The target is a SUF system NifU family Fe-S cluster assembly protein from a Xanthomonadales bacterium, or possibly one domain of it.

Target sequence: MSAAGAERRWQDLIVDHSQFPRHHGSLEKPTHHAEGENPLCGDRVRLYLDVGASGTIDKARFEATGCAISLASASLLATAIQGLKRDQALQLFDQARAMLTTGEAVSGIDDAELEALRLISRFPMRVKCASLCWHTLRQALRGAEGTVSTE

The starting binder, an 85-residue miniprotein: SRENRRRRRALIREFEAFRERLRRLIRRRERRFPSREFRLSKRAFERLSREFESVARAGVDVEDLAFRFSLLLSYPRLFMRRFGN

The predicted pose of the binder on its target:
Amino acid sequence: MSAAGAERRWQDLIVDHSQFPRHHGSLEKPTHHAEGENPLCGDRVRLYLDVGASGTIDKARFEATGCAISLASASLLATAIQGLKRDQALQLFDQARAMLTTGEAVSGIDDAELEALRLISRFPMRVKCASLCWHTLRQALRGAEGTVSTE
Amino acid sequence: SRENRRRRRALIREFEAFRERLRRLIRRRERRFPSREFRLSKRAFERLSREFESVARAGVDVEDLAFRFSLLLSYPRLFMRRFGN
């Protein structure tokens, strides 16, 4: 499978995760939460985290309205951060942001589904859609409340 | 450019024919699969369709439109995997 095969695979991932998002929903009493919005297209993501006393993300849930790309990215994010320490999740945010903006493979991202998002970098207007949930994660982990914008 | 405008019109025509074919496919299977999973799948298809239409109406980047159509083209294979066999 060449670059064409990889490209077809990541499109399938986007459609699958947008159709059946993992960890979709909310938490009744989250320890951390945030909401992000892309005002240009109206994408919105709410992220709910249960961070235990040890600093481990025990549960992550999200709600989203918006495009298939933002939904798929949030689904992959919610999956990837389960069980991570707060600092590990913040490191993953930096790695995902770099990957989405440059299109390059980034050390530390070993999840093949998450790594496939790097191909979105070829569509600059879509990078904001994919990035929204990651900026929302950063905001939630910092304990800030309110809406995060990708602007 | 003239070539990009031609490509846009072709993509929109292909989308419209494709959407109609897929709506018929979904309708034929809907009675057989009265499940929440099927309803979510149908909803996802309509979302992808609306996203294509929104970009098409904006009249901008033909490459973004082509990308959106490529997501739609992935849908039938995934749909038939769950609801075709």
């Amino acid at each position: 499978m060449s670059a064409a095969g990889a490209e077809r695979r990541w499109q399938d991932l986007i459609v699958d995760h947008s159709q059946f998002p993992r960890h979709h929903g909310s938490l009744e009493k989250p320890t951390h939460h945030a909401e992000g919005e892309n005002p240009l297209c109206g994408d919105r993501v709410r992220l709910y985290l249960d961070v235990g006393a040890s600093g481990t993300i025990d549960k992550a849930r999200f709600e989203a309205t918006g495009c298939a790309i933002s939904l798929a990215s949030a689904s992959l994010l919610a999956t990837a951060i389960q069980g991570l320490k707060r600092d590990q999740a913040l490191q993953l945010f930096d790695q995902a942001r770099a990957m989405l903006t440059t299109g390059e493979a980034v050390s530390g991202i070993d999840d093949a589904e998450l790594e496939a998002l790097r191909l979105i970098s070829r569509f600059p207007m879509r990078v904001k859609c994919a990035s929204l949930c990651w900026h929302t994660l950063r905001q939630a982990l910092r304990g800030a409340e309110g809406t995060v914008s990708t602007e | 450019s003239r070539e990009n405008r031609r490509r846009r019109r072709a993509l929109i025509r292909e989308f419209e024919a494709f959407r109609e074919r897929l709506r018929r496919l979904i309708r034929r299977r809907e009675r057989r699969f009265p499940s929440r999973e099927f309803r979510l799948s149908k909803r996802a298809f309509e979302r992808l369709s609306r996203e294509f239409e929104s970009v098409a109406r904006a009249g901008v980047d033909v490459e973004d439109l082509a990308f959106r159509f490529s997501l739609l083209l992935s849908y039938p294979r995934l749909f038939m995997r769950r609801f075709g066999n």

The target's site includes a helical stretch from Arg8 to Gln19, the adjoining Phe20, and patches around Cys67 and Arg126. The binder faces it with its second and third helices. All structures and binding effects described here are predictions, not measurements. Each design mutates the baseline, the best binder so far.

The first design combines Ser41→Ala and Ser70→Ala, and predicted affinity is much lower. These serines hydrogen-bond to the target's Gln19 and Gln11, respectively, which alanine's methyl group cannot do. New packing on the target's Phe20 apparently fails to compensate.

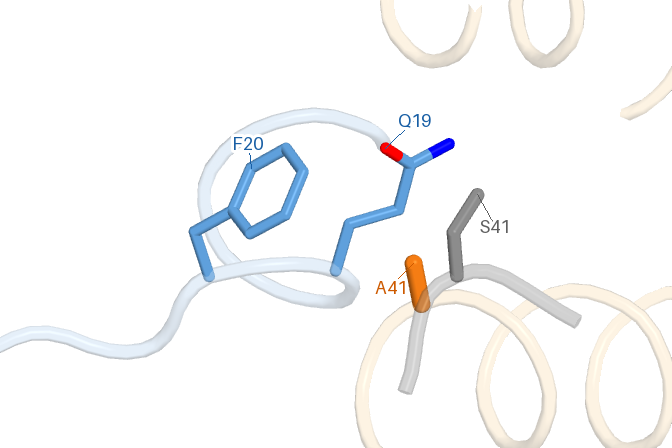
Ser41→Ala near Gln19 and Phe20, with the old side chain gray, the new one orange and target residues blue. In every panel, a dashed line is a polar contact in that particular model; the description keeps to bonds found in a majority of the models.

With Arg47→Leu and Arg77→Trp, the modelled interface deteriorates sharply. In the baseline, Arg47 hydrogen-bonds to the backbone of the target's Ser18 and packs on its Leu71, while Arg77 forms a salt bridge with its Asp12. Both positive charges are removed, and no reliable placement emerges for the binder.

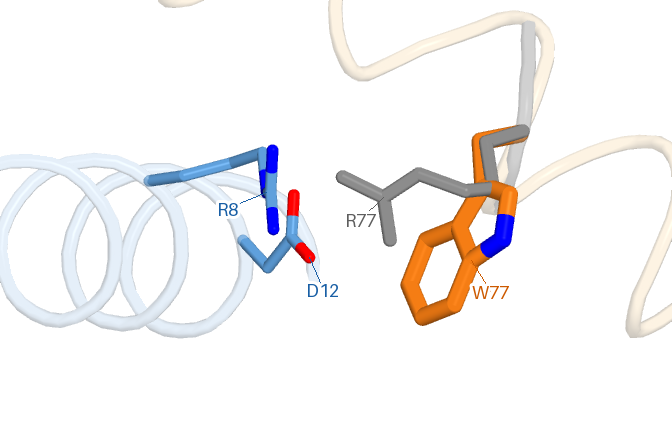
Arg77→Trp, overlaid on the baseline pose, with the target's Arg8 and Asp12.

Val55→Ile gives a design predicted to bind more weakly. Neither side chain at this second-helix position touches the target consistently, so the contacts leave the decline unexplained.

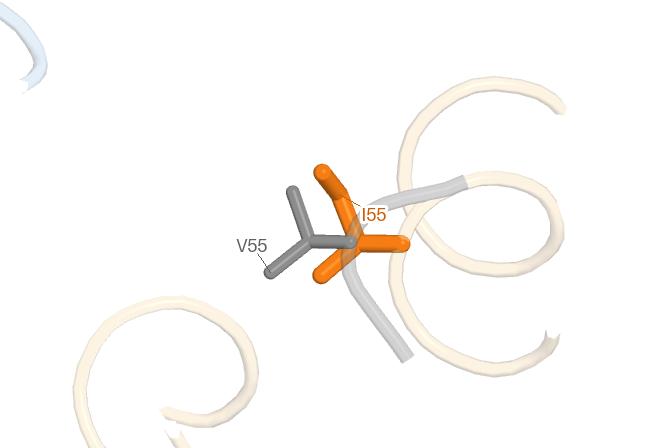
Val55→Ile, with no target residue near enough to show.

Pairing Leu40→Glu with Glu51→Asp lowers predicted affinity greatly. Asp51 retains glutamate's packing on the target's Cys67 and its hydrogen bond to the Ala68 backbone. Glu40, however, abandons leucine's packing on the target's Phe20. Losing that hydrophobic contact is a plausible cost, though the shorter Asp51 may also contribute.

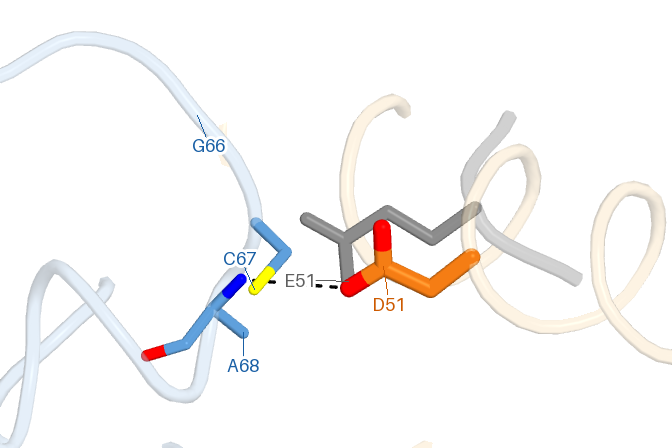
Glu51→Asp beside the target's Gly66, Cys67 and Ala68.

Glu51→Ala with Glu63→Ser is predicted to bind far more weakly. The binder's position becomes uncertain, so its new contacts cannot be read. Alanine lacks the carboxylate that accepts a hydrogen bond from the target's Ala68 backbone, perhaps a greater loss than Glu63, which only grazes the target's Phe123.

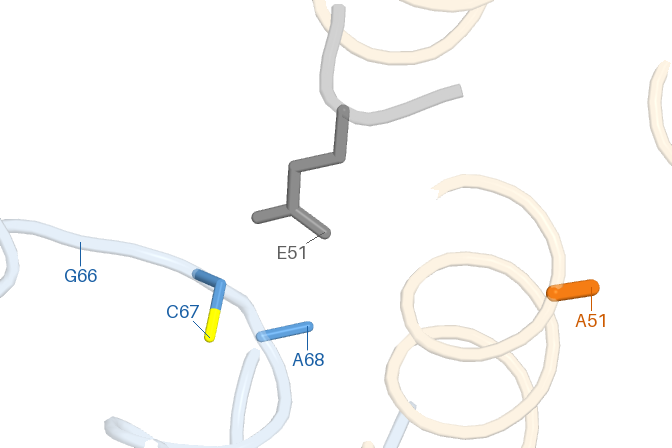
Glu51→Ala, superimposed on the baseline pose, with the target's Gly66, Cys67 and Ala68.

When Arg47→Asn is made alone, the modelled interface deteriorates. Asparagine can donate hydrogen bonds, but here it makes no lasting contact. Arginine's length is probably what lets it reach both the Ser18 backbone and Leu71 on the target.

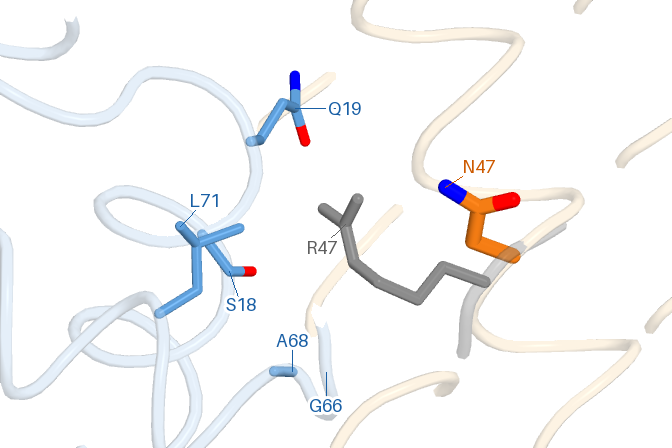
Arg47→Asn and the target's Ser18, Gln19, Gly66, Ala68 and Leu71.

Predicted affinity is lower with Asp64→Gln. The third-helix aspartate forms a salt bridge with the target's Arg126, whereas neutral glutamine merely brushes Arg126 and Met125. This single mutation suggests that the negative charge matters.

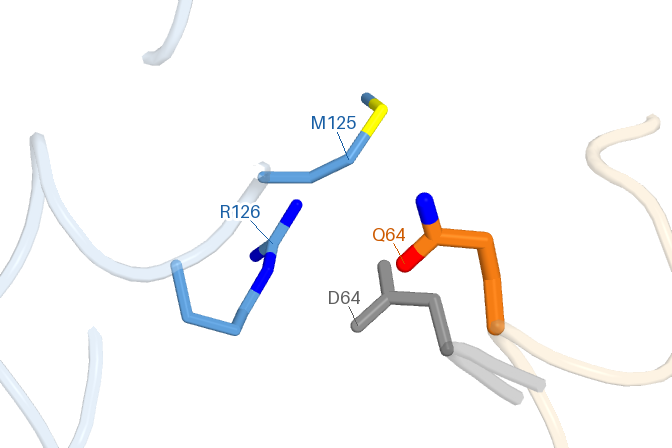
Asp64→Gln near the target's Met125 and Arg126.

Val60→Asn and Tyr75→Trp together improve the modelled interface. Position 60 lies in a loop and has no regular target contact either way. Tyr75 only skims the target's Val15 and Gln19, while the larger tryptophan ring packs on Val15, and the binder's Ser74 gains a hydrogen bond to the target's Asp12 backbone. Better hydrophobic packing is a reasonable explanation, although neither mutation is tested alone. Both enter the baseline.

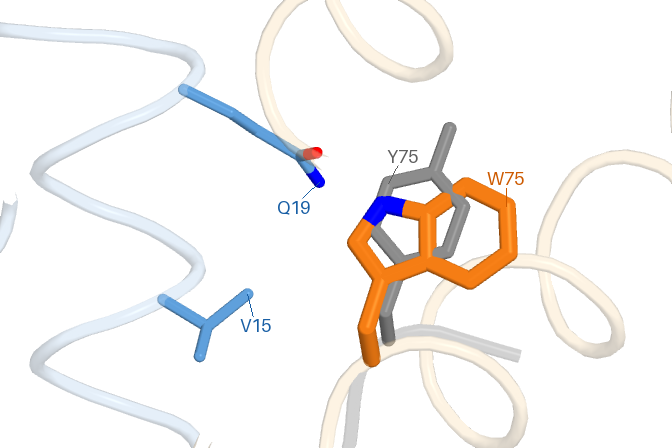
Tyr75→Trp with the target's Val15 and Gln19.

The design carrying Glu51→Asp and Ser74→Asn has much lower predicted affinity. Asp51 again preserves its contacts. Asn74 trades serine's hydrogen bonds to the target's Asp12 for one to Gln11, and the binder's Leu78 stops packing on Asp12. Asparagine may be too bulky here, but Asp51 could share the cost.

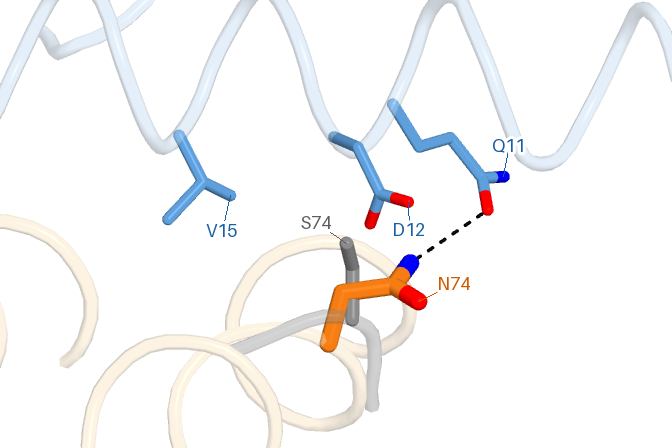
Ser74→Asn among the target's Gln11, Asp12 and Val15.

Under Ser41→Gln and Ala44→Glu, the modelled interface deteriorates severely. Both small baseline residues sit against the target's Gln19, serine hydrogen-bonding and alanine packing. Longer side chains may crowd this spot, though the model yields no dependable arrangement in which to check.

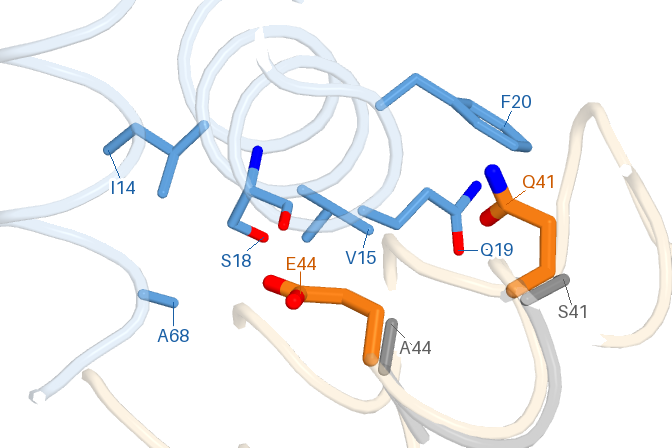
Ala44→Glu and Ser41→Gln, laid over the baseline pose, with target residues including Ser18, Gln19 and Phe20.

Leu40→His plus Leu48→Gln is predicted to bind much more weakly. The leucines pack on the target's Phe20 and Val15, respectively. His40 instead hydrogen-bonds to its Gln19, Gln48 scarcely reaches its Ala68, and the binder's Ala44, Arg47 and Glu51 all lose packing. Polar groups seem poor substitutes on this hydrophobic face.

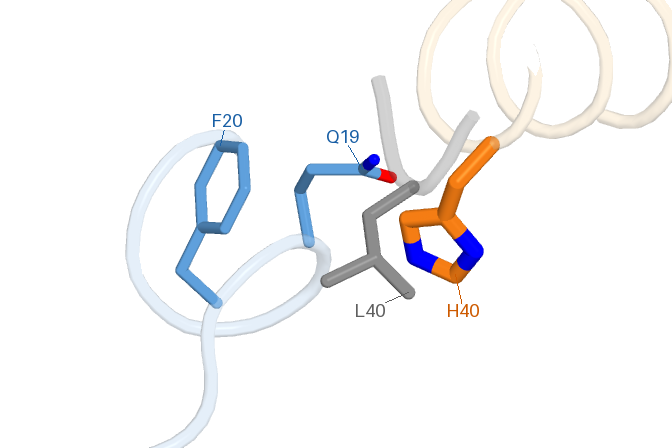
Leu40→His beside the target's Gln19 and Phe20.

Glu63→Gln and Arg82→Glu bring a steep drop in predicted affinity. Position 63 has little contact to lose, but Arg82 forms a salt bridge with the target's Asp16 and packs on its Phe20. Glu82 does neither, and the binder shifts, possibly because the reversed charge repels Asp16.

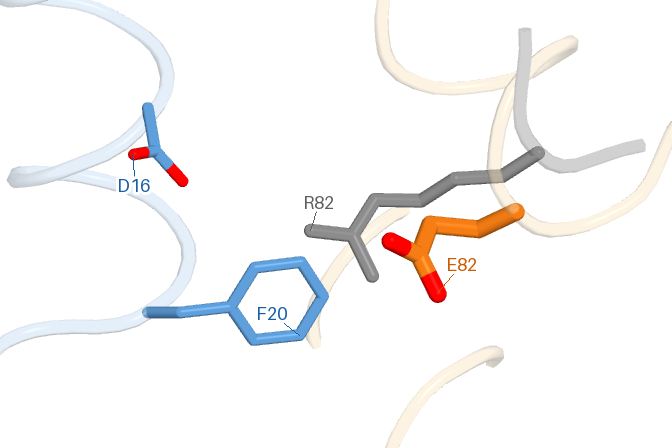
Arg82→Glu with the target's Asp16 and Phe20.

With Ser74→Ala, the binder is predicted to bind more tightly. Alanine keeps the packing on the target's Gln11 but gives up the hydrogen bonds to Asp12, which gains a salt bridge with the binder's Arg81. Serine's bonds are evidently dispensable, and a small residue that favors helices may suit this position better. Ala74 is carried forward.

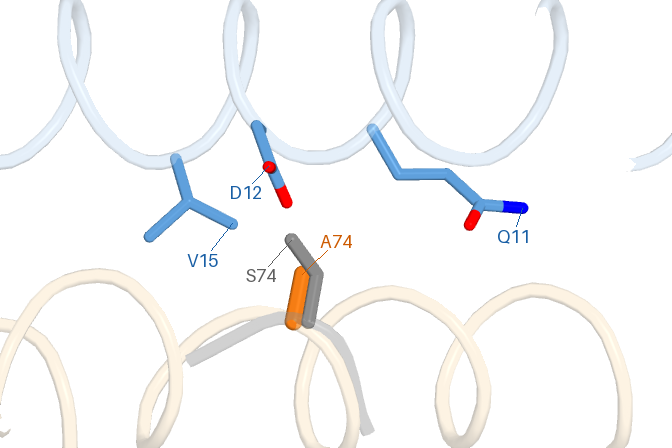
Ser74→Ala against the target's Gln11, Asp12 and Val15.

Combining Val55→Ile with Arg68→Gln makes predicted affinity higher. Arg68 places a positive charge beside the target's Arg126, whereas Gln68 hydrogen-bonds to it, and Ile55 just grazes it. The binder's Phe67 also exchanges packing on the target's Trp10 for Leu119. Since Ile55 alone was unfavorable in an earlier baseline, relief of repulsion is the likelier explanation, though Gln68 is not tested separately. Both mutations join the baseline.

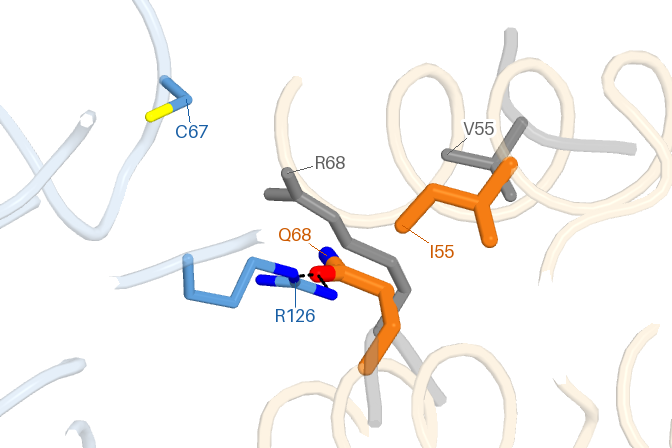
Arg68→Gln and Val55→Ile near the target's Cys67 and Arg126.

After Leu48→Tyr and Ala74→Pro, the modelled interface deteriorates greatly. The baseline residues pack on the target's Val15 and Gln11, respectively, but the mutant has no well-defined binding position. Tyrosine may be too large for leucine's space, and proline could disrupt the third helix.

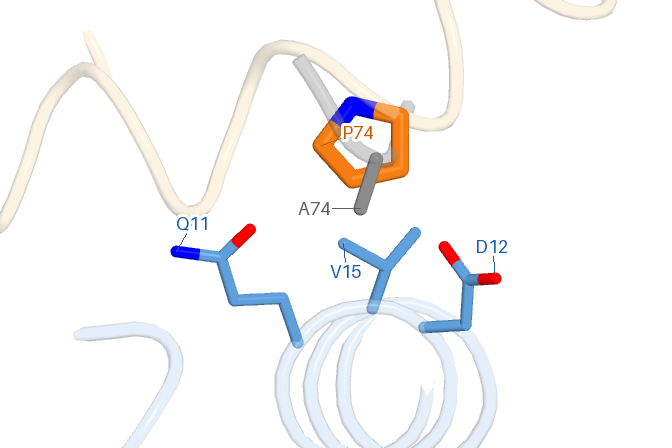
Ala74→Pro with the target's Gln11, Asp12 and Val15.

Leu40→Phe with Phe67→Asn leaves predicted affinity far lower. Phe40 still packs on the target's Phe20. Phe67, however, nestles among the target's Ile69, Leu119, Phe123 and Arg126, and the small, polar asparagine retains only Phe123. The binder also loses Asp64's salt bridge, Arg47's hydrogen bond and Leu48's packing, suggesting that the ring helps seat the wider interface.

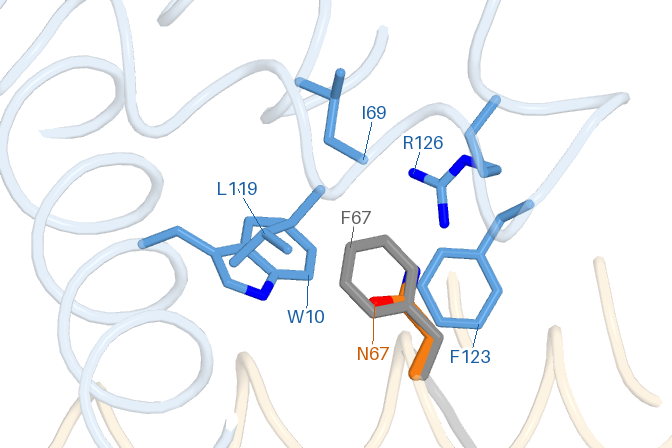
Phe67→Asn amid the target's Trp10, Ile69, Leu119, Phe123 and Arg126.

A design with Arg47→Ile and Phe67→Ile is predicted to bind far more weakly. Like asparagine before it, Ile47 makes no persistent contact. Ile67 packs on the target's Phe123 and Arg126 but misses Ile69 and Leu119, so hydrophobicity without the ring's reach may be insufficient.

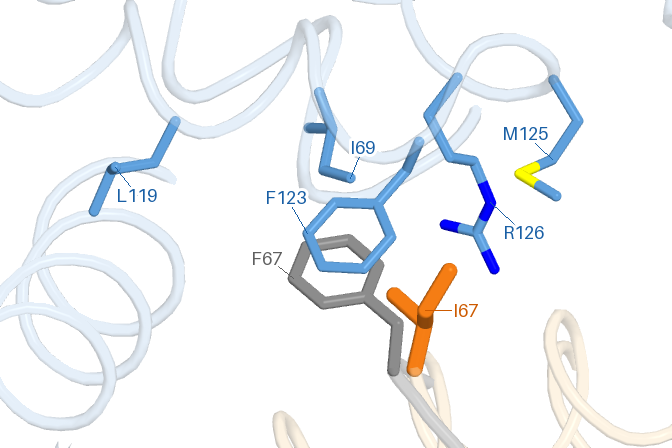
Phe67→Ile with the target's Ile69, Leu119, Phe123, Met125 and Arg126.

The best design overall carries Val55→Ile, Val60→Asn, Arg68→Gln, Ser74→Ala and Tyr75→Trp. Its predicted affinity is much higher than the starting binder's, and its interface is modelled with confidence.

Its sequence: SRENRRRRRALIREFEAFRERLRRLIRRRERRFPSREFRLSKRAFERLSREFESIARAGNDVEDLAFQFSLLLAWPRLFMRRFGN

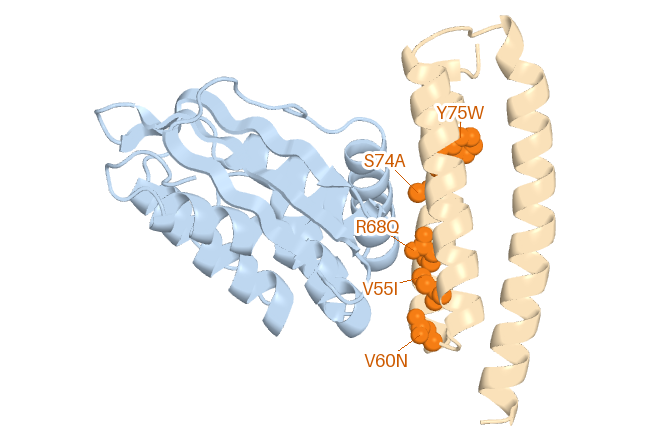
The final complex, with the target pale blue, the binder pale orange and the mutated side chains as orange spheres.

For this target, the predictions favor hydrophobic packing surrounded by well-matched polar groups. The binder's Phe67 supplies a large ring for the patch around the target's Ile69 and Phe123. Binder residues Leu48, Leu71, Trp75 and Leu78 cover the target's Val15, and Leu40 and Arg82 lie against its Phe20.

Around this core, the models favor a long Arg47 reaching the target's Ser18 backbone, Glu51 at its Ala68 backbone, acidic Asp64 and neutral Gln68 beside its Arg126, and basic Arg77 by its Asp12. Small side chains appear to suit binder positions 41, 44, 70 and 74, with the serines at 41 and 70 bonding to the target's Gln19 and Gln11.

The predictions discourage polar replacements for the binder's Leu40 and Leu48, smaller residues at 47 and 67, proline within the third helix, and like charges facing the target's Asp16 or Arg126. Most of these preferences rest on paired mutations, so the single-mutation evidence for Arg47, Asp64 and Ala74 is the most direct.